Student: The target is a DUF971 domain-containing protein from Paraburkholderia, perhaps a single domain of it. The binder is an antibody Fv with heavy and light chains, each numbered straight along its sequence.
Target: MNIPVIPVIPLELRAEGATLLLVWPDGARQRLAVAALRAACLCGPCRAARLRGMDPAKSIPADLTLTGVAPMGYGVQLVFSDGHDRGIYPWNWLENFPSTPAQTALTRPPGKVTSSAAPSSMPR
Starting design: VH: QVQLVQSGAEVKKPGASVKVSCKASGYTFEDSDIHWVRQAPGQGLEWMGEIIVIDGNVNYNEKFKSRVTMTRDTSTSTVYMELSSLRSEDTAVYYCAREEQKYSSFLWGQGTTVTVSS VL: DIQMTQSPSSLSASVGDRVTITCRASQGISRALAWYQQKPGKAPKLLIYSASKLQTGVPSRFSGSGSGTDFTFTISSLQPEDIATYYCQQTLGLPLTFGQGTKLEIK
What does the site look like?

Tutor: It is a stretch of strands and loops running from target Leu11 to Ala33, plus a loop around target Thr100 to Ala102. Charge is mixed: Glu12, Glu16 and Asp26 are negative, Arg14, Arg29 and Arg31 positive, with greasy Leu11 and Val23 nearby. In the starting model, heavy Asp33 and Glu50 form salt bridges with target Arg31, heavy Glu99 forms one with target Arg29, and light Leu92 covers target Leu11 and Val23. Every structure and every binding effect we discuss is calculated; none has been measured at the bench. Each candidate is compared with the template, meaning the best design so far.

Student: Take the starting design as the template. One candidate carries heavy Ile54→Glu in CDR-H2, with heavy Tyr103→His and Ser104→Glu in CDR-H3. What happens?

Tutor: Computed binding goes down, so the template stays. Before, heavy Tyr103 lies against target Asp26, Gly27 and Ala28, Ser104 hydrogen-bonds to target Arg29, and Ile54 only grazes target Thr19. The variant has no dependable modelled placement, so its own contacts can't be read. Losing the broad Tyr103 ring may matter, but the three mutations can't be separated.

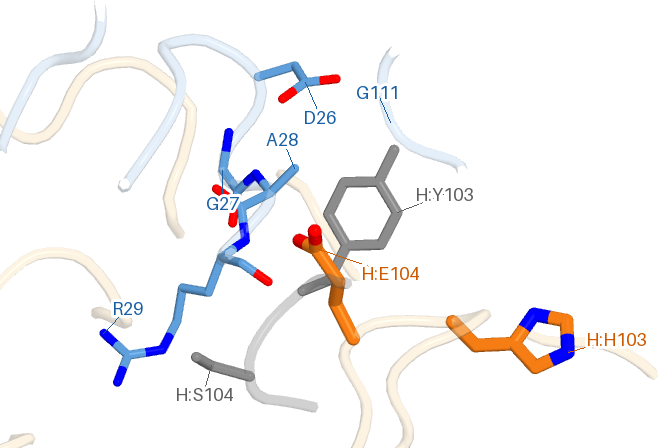
Heavy Tyr103→His and Ser104→Glu near target Asp26, Gly27, Ala28 and Arg29, with the old side chains gray, the new ones orange and the target's residues blue. Only one of the repeated predictions is pictured each time, with dashes for its possible hydrogen bonds; a bond that most other predictions lack is treated as absent in the text.

Student: Now a single mutation in CDR-H2, heavy Asn57→Leu. Polar to greasy: how does it fare?

Tutor: It takes computed binding down, and the template is unchanged. Asn57 makes only slight contact with target Glu16 and Gly17, and the model can't place Leu57 reliably. A likely reason is that a purely greasy side chain suits the neighborhood of charged Glu16 poorly.

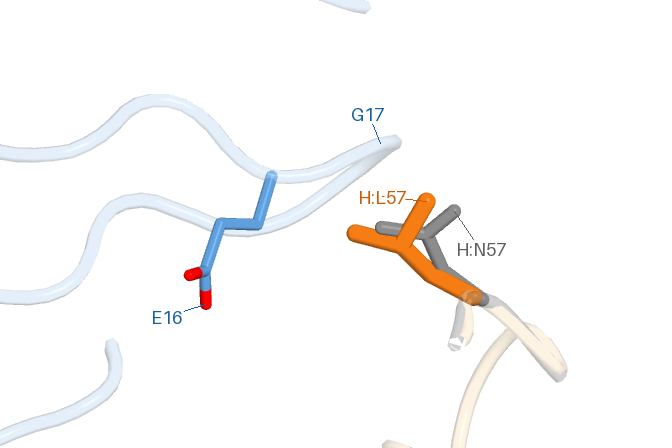
Heavy Asn57→Leu laid onto the earlier pose, beside target Glu16 and Gly17.

Student: What about heavy Asp31→Glu in CDR-H1 together with Glu99→Asp and Lys102→Arg in CDR-H3? All three keep their charge.

Tutor: Computed binding goes up, and all three mutations enter the template. Asp31 has no steady partner, while Glu31 rests against target Thr100. Asp99 keeps the salt bridge with target Arg29. Lys102 sits near target Lys112, a like charge; Arg102 no longer does, and its side chain hydrogen-bonds to the backbone of target Glu95. Easing that repulsion could help, but the whole pose shifts and no mutation is isolated.

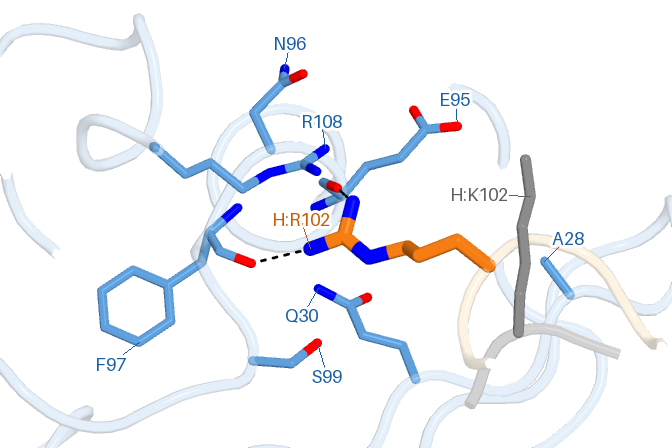
Heavy Lys102→Arg near target Ala28, Gln30 and Glu95.

Student: On that template, heavy Ile54→Phe in CDR-H2 comes with heavy Phe106→Asp in CDR-H3. Does the pair work?

Tutor: Computed binding goes sharply down, and neither is kept. Ile54 brushes target Thr19 and Ala33, and Phe106 has no steady target contact. Neither replacement is placed with confidence. Perhaps swapping greasy Phe106 for a charge disturbs the loop itself, but the contacts don't show it, and Phe54 can't be judged alone.

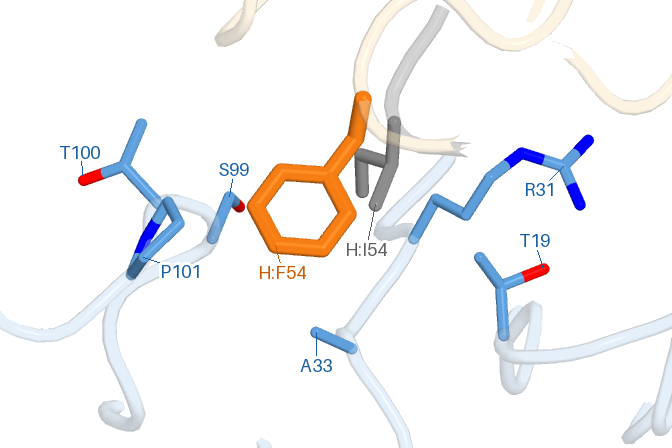
Heavy Ile54→Phe laid onto the earlier pose, near target Thr19, Ala33 and Thr100.

Student: Turning to the light chain, Arg31→Tyr in CDR-L1 is tried alone. What does it do?

Tutor: It sends computed binding sharply down, so Arg31 stays. Arg31 pairs backbone to backbone with target Pro25 and lies against target Asp26; Tyr31 has no trustworthy placement. Loss of a positive charge beside negative Asp26 is a plausible cause, though the contacts alone don't account for so large a drop.

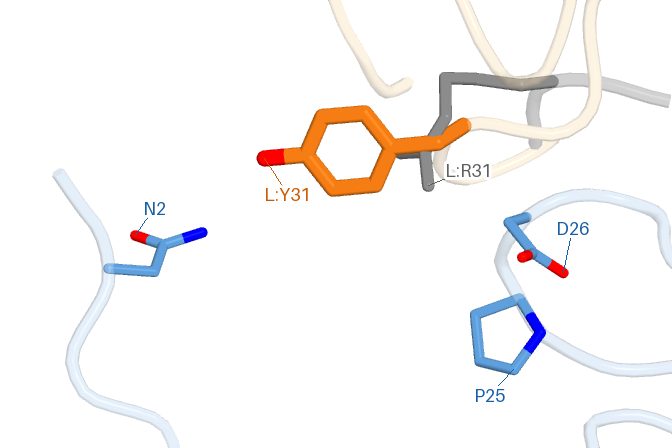
Light Arg31→Tyr near target Asn2, Pro25 and Asp26.

Student: Next come light Ala32→Val in CDR-L1 and light Gly93→Lys in CDR-L3. One adds bulk, the other charge. The result?

Tutor: Up goes computed binding, and both join the template. Ala32 merely skims target Pro25 and Gly27, whereas Val32 sits snugly on target Val23 and Gly27. Gly93 touches nothing steadily; Lys93 forms a salt bridge with target Glu12. Opposite charges meeting there probably help, but the pair was tested together.

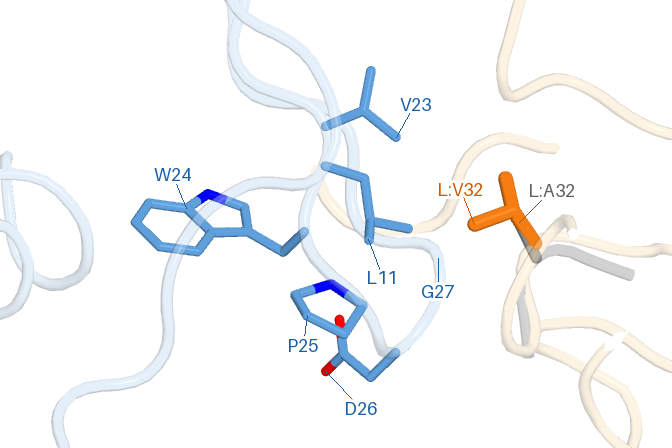
Light Ala32→Val near target Val23, Pro25 and Gly27.

Student: Suppose heavy Ser104→Pro in CDR-H3 is joined by light Leu94→Ala in CDR-L3. What then?

Tutor: Computed binding goes sharply down, and the template holds. Ser104 rests on target Gly27 and Arg29, and Leu94 covers part of target Arg14. The variant isn't placed reliably. Ala is probably too short to cover Arg14 as Leu does, but the blame can't be divided.

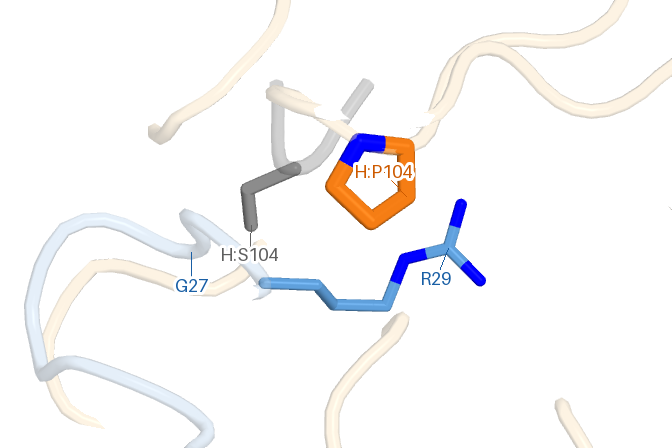
Heavy Ser104→Pro near target Gly27 and Arg29.

Student: And a candidate with heavy Ile52→Asp in CDR-H2, plus Gln101→Tyr and Ser104→Gln in CDR-H3?

Tutor: This, too, pushes computed binding sharply down, and nothing carries over. Ile52 lies across target Glu16 and Arg31, and Gln101 hydrogen-bonds through its side chain to the backbone of target Arg31. None of the replacements gets a confident position. A negative Asp52 close to target Glu16 may be repelled; the trio hides each one's share.

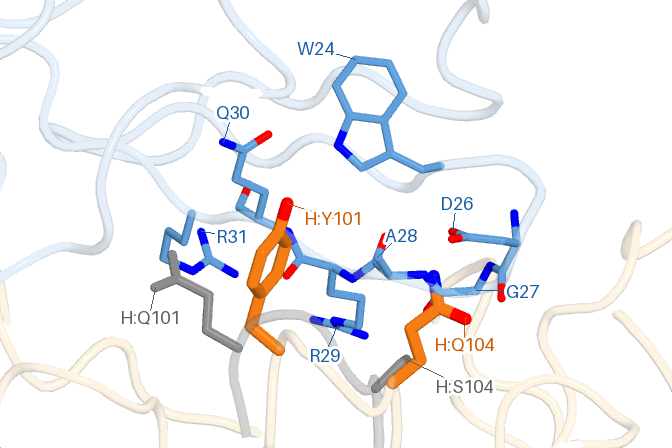
Heavy Gln101→Tyr and Ser104→Gln laid onto the earlier pose, near target Arg29, Gln30 and Arg31.

Student: Position 54 again, now heavy Ile54→Tyr, with heavy Gln101→Leu in CDR-H3. How does the model rate them?

Tutor: Computed binding goes up, and both mutations are carried forward. Tyr54 keeps contact with target Thr19 and Thr100 and adds Ala33, while giving up Arg31. Leu101 loses Gln101's side-chain hydrogen bond but pairs backbone to backbone with target Arg29, and nearby Ser104 now hydrogen-bonds to Arg29. The larger Tyr ring may help fill its pocket, though the gain belongs to the pair.

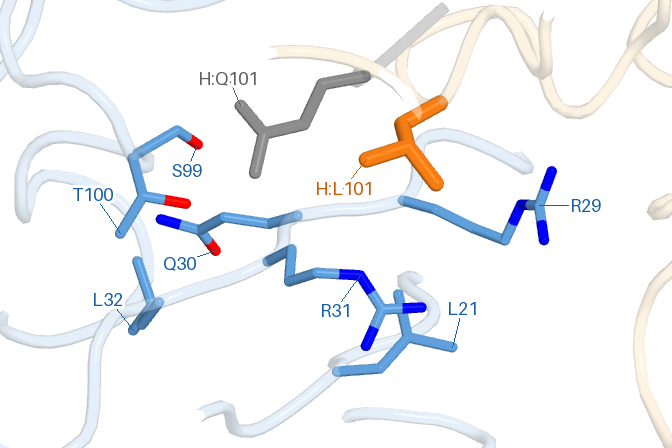
Heavy Gln101→Leu near target Arg29, Gln30 and Arg31.

Student: With Leu101 in the template, the next candidate has heavy Leu101→Asn and Ser104→Arg, both in CDR-H3. Better or worse?

Tutor: Computed binding goes down, and the template stays. Asn101 loses the backbone pairing with target Arg29, and Arg104 loses Ser104's hydrogen bonds to Gly27's backbone and to Arg29, finding no steady partner. Arg104 is probably repelled by positive Arg29. Some contacts appear elsewhere as the pose shifts, including light Leu92 on target Glu12, without rescuing the score.

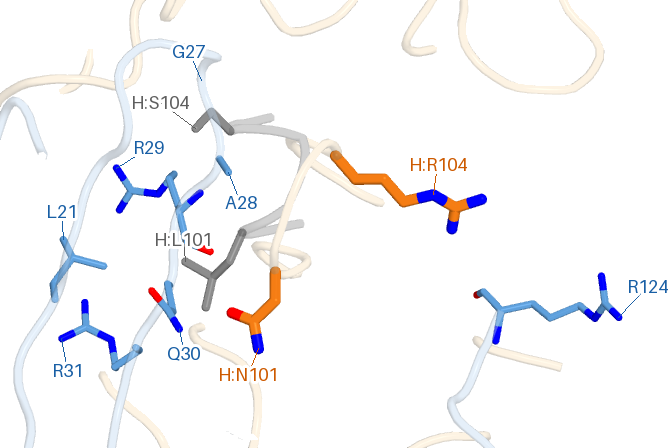
Heavy Leu101→Asn and Ser104→Arg near target Gly27, Arg29 and Arg31.

Student: Then heavy Glu31→Asp in CDR-H1, with Leu101→Gly and Ser104→Pro in CDR-H3?

Tutor: Down again in computed binding, so none is adopted. Glu31 touches target Pro101 and hydrogen-bonds to target Thr104; Asp31 instead uses its backbone to reach target Gln103. Gly101 hardly meets Arg29. Pro104 still touches target Gly27 and Arg29 but makes neither hydrogen bond, presumably because its side chain has no polar group. Tyr103 gains contacts, yet the total falls.

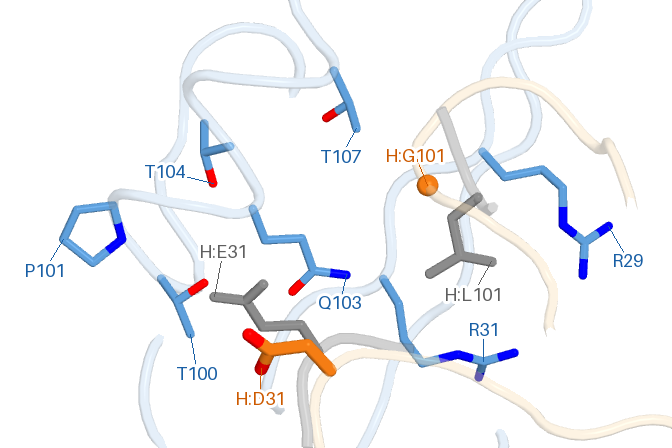
Heavy Glu31→Asp and Leu101→Gly near target Arg29, Pro101, Gln103 and Thr104.

Student: Three trims follow: heavy Asp55→Ser in CDR-H2, and light Thr91→Ser and Leu94→Thr in CDR-L3. What is the effect?

Tutor: Computed binding goes down, and the template is kept. Asp55's side chain hydrogen-bonds to the backbone of target Ala18; Ser55 only grazes it. Light position 91 changes little. Thr94 loses most of Leu94's contact with target Arg14, probably because it is smaller. The pose also shifts, and heavy Asn59 lets go of target Glu16, so no single trim can be blamed.

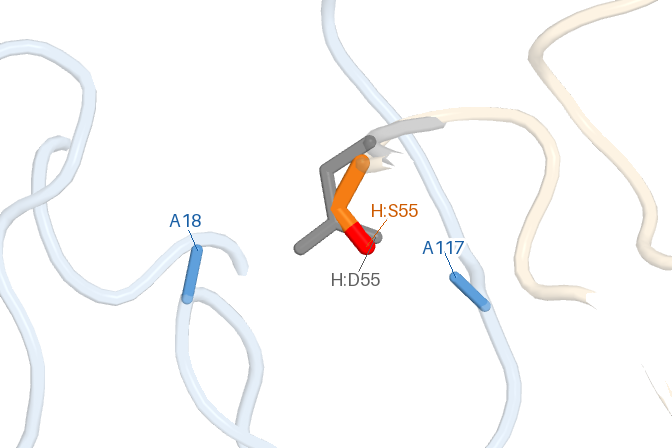
Heavy Asp55→Ser near target Ala18 and Ala117, with the old binder laid onto the new pose.

Student: Back to CDR-H2 for heavy Asn57→Tyr, on its own. How does that go?

Tutor: Computed binding goes up, and Tyr57 enters the template. Asn57 rests on target Gly17 only; Tyr57 covers both Gly17 and Glu16. Being a lone mutation, it earns the credit. Tyr likely suits the spot by pairing a broad surface with a polar hydroxyl, which Leu lacked.

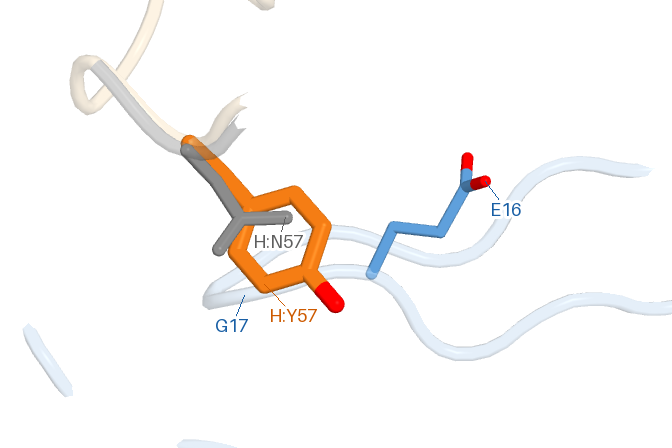
Heavy Asn57→Tyr beside target Glu16 and Gly17.

Student: What if heavy Asn59→Gly in CDR-H2 is combined with light Ser50→Glu in CDR-L2 and light Leu92→Val in CDR-L3?

Tutor: That combination brings computed binding down; the template stands. Asn59's hydrogen bond to target Glu16 vanishes, as expected when Gly has no side chain. Glu50 gives up Ser50's hydrogen bond to the backbone of target Asp26 and touches Gly27 instead. Val92 keeps Leu92's listed contacts, so those don't implicate it.

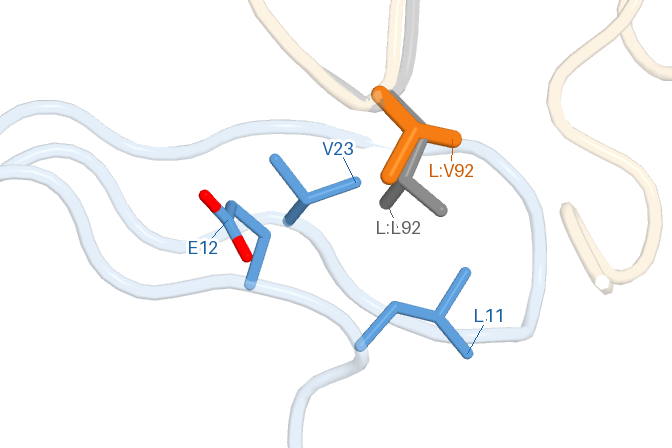
Light Leu92→Val near target Leu11, Glu12 and Val23, with the old binder laid onto the new pose.

Student: Two large aromatics in CDR-H3: heavy Asp99→Trp and Leu101→Trp. Do they help?

Tutor: Computed binding goes down, and both are dropped. Trp99 still lies on target Arg29 but, lacking a negative charge, can't keep Asp99's salt bridge, a likely cost. Trp101 swaps the backbone pairing with Arg29 for contact with target Arg108. Heavy Glu50 picks up a salt bridge with Arg29, which doesn't make up the difference.

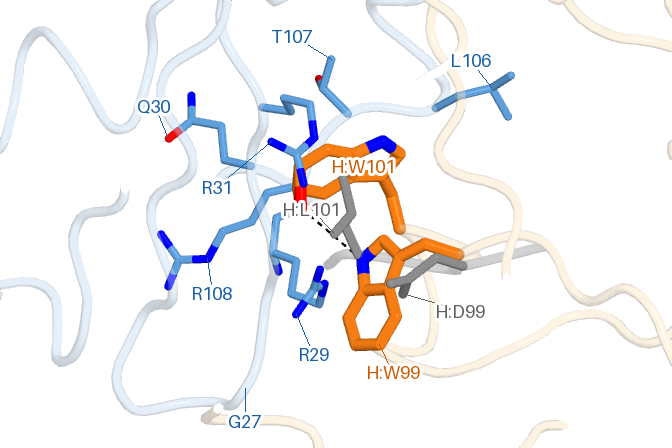
Heavy Asp99→Trp and Leu101→Trp near target Arg29, Arg31 and Arg108, with the old binder laid onto the new pose.

Student: Heavy Glu50 sits near target Glu16. What of heavy Glu50→Tyr in CDR-H2 with light Ser50→Gly in CDR-L2?

Tutor: Computed binding hardly moves, so the template remains. Tyr50 removes the like charge and hydrogen-bonds to target Arg14 and Glu16, while Gly50 loses the hydrogen bond to Asp26's backbone. Gain and loss may cancel, but the pair can't show that.

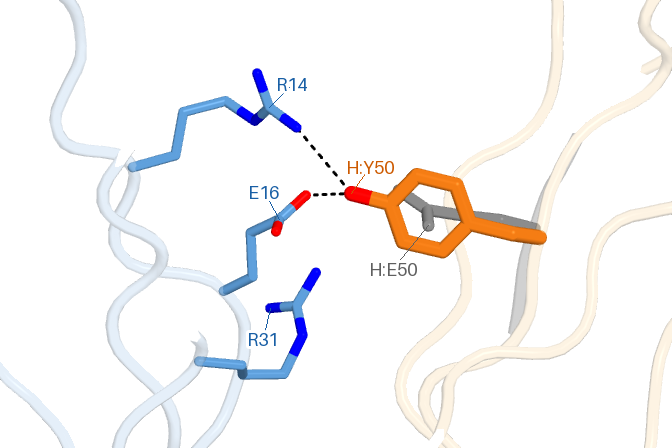
Heavy Glu50→Tyr near target Arg14, Glu16 and Arg31.

Student: And heavy Ile52→Leu with Tyr54→His, both in CDR-H2?

Tutor: Computed binding goes down, and neither is taken up. Leu52 keeps Ile52's contacts with target Glu16 and Arg31. His54 loses Ala33 and Thr100, just grazing target Ala18 and Thr19, perhaps because its ring is smaller. That points toward His54 without proving it.

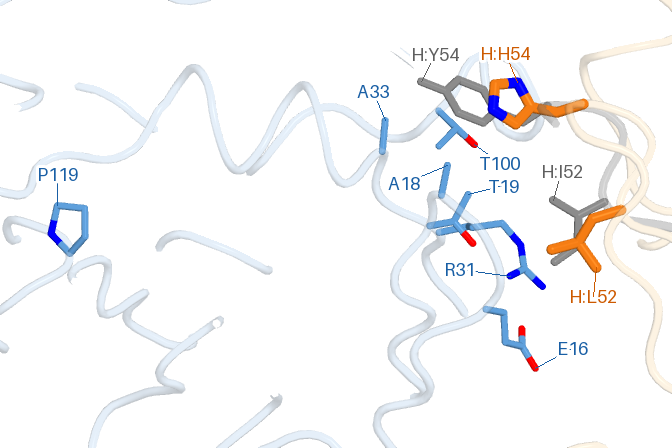
Heavy Ile52→Leu and Tyr54→His near target Glu16, Thr19, Ala33 and Thr100.

Student: So which design ends up best?

Tutor: The template that gained Tyr57. It carries heavy Glu31, Tyr54, Tyr57, Asp99, Leu101 and Arg102, and light Val32 and Lys93. Its computed binding is far above the start's, and its predicted interface is confident.
Final design: VH: QVQLVQSGAEVKKPGASVKVSCKASGYTFEESDIHWVRQAPGQGLEWMGEIIVYDGYVNYNEKFKSRVTMTRDTSTSTVYMELSSLRSEDTAVYYCARDELRYSSFLWGQGTTVTVSS VL: DIQMTQSPSSLSASVGDRVTITCRASQGISRVLAWYQQKPGKAPKLLIYSASKLQTGVPSRFSGSGSGTDFTFTISSLQPEDIATYYCQQTLKLPLTFGQGTKLEIK

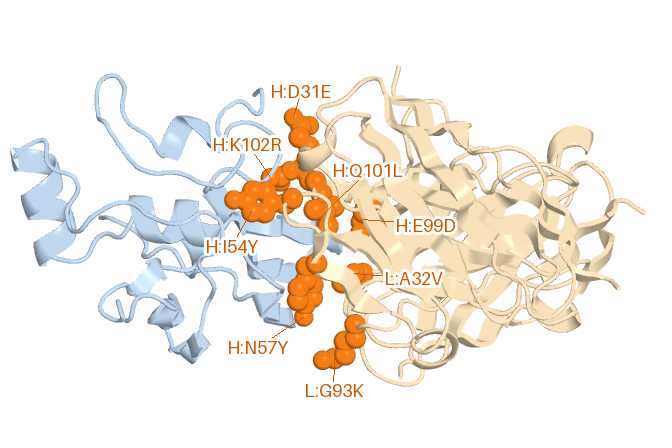
The whole final complex, with the target pale blue, the binder pale orange, and the side chains that differ from the start as orange spheres.

Student: What, then, does this target want from a binder?

Tutor: The predictions favor matching its patches of charge. At target Arg29, they favor a short acid at heavy 99, small polar Ser at heavy 104, and Leu at heavy 101; every replacement tried for Ser104 lowered computed binding, though always in company. Around target Glu16 and Gly17, Tyr at heavy 57 is the clearest lesson, since Tyr and Leu were each tested alone. Tyr at heavy 54 suits the surface by Thr19, Ala33 and Thr100, while Asn59 and Asp55 seem worth keeping for their hydrogen bonds. Greasy Ile52 also looks worth keeping.

On the light chain, Lys93 answers target Glu12, Val32 and Leu92 cover the greasy patch, and Leu94 shields Arg14; these rest on combined mutations. Arg31 is better supported, because replacing it alone cost a great deal. Heavy 50 looks tolerant, as far as one paired test can tell.

What to avoid, on these predictions: bare grease beside Glu16, positive charge at heavy 104 facing Arg29, and trimming side chains that already hold a contact.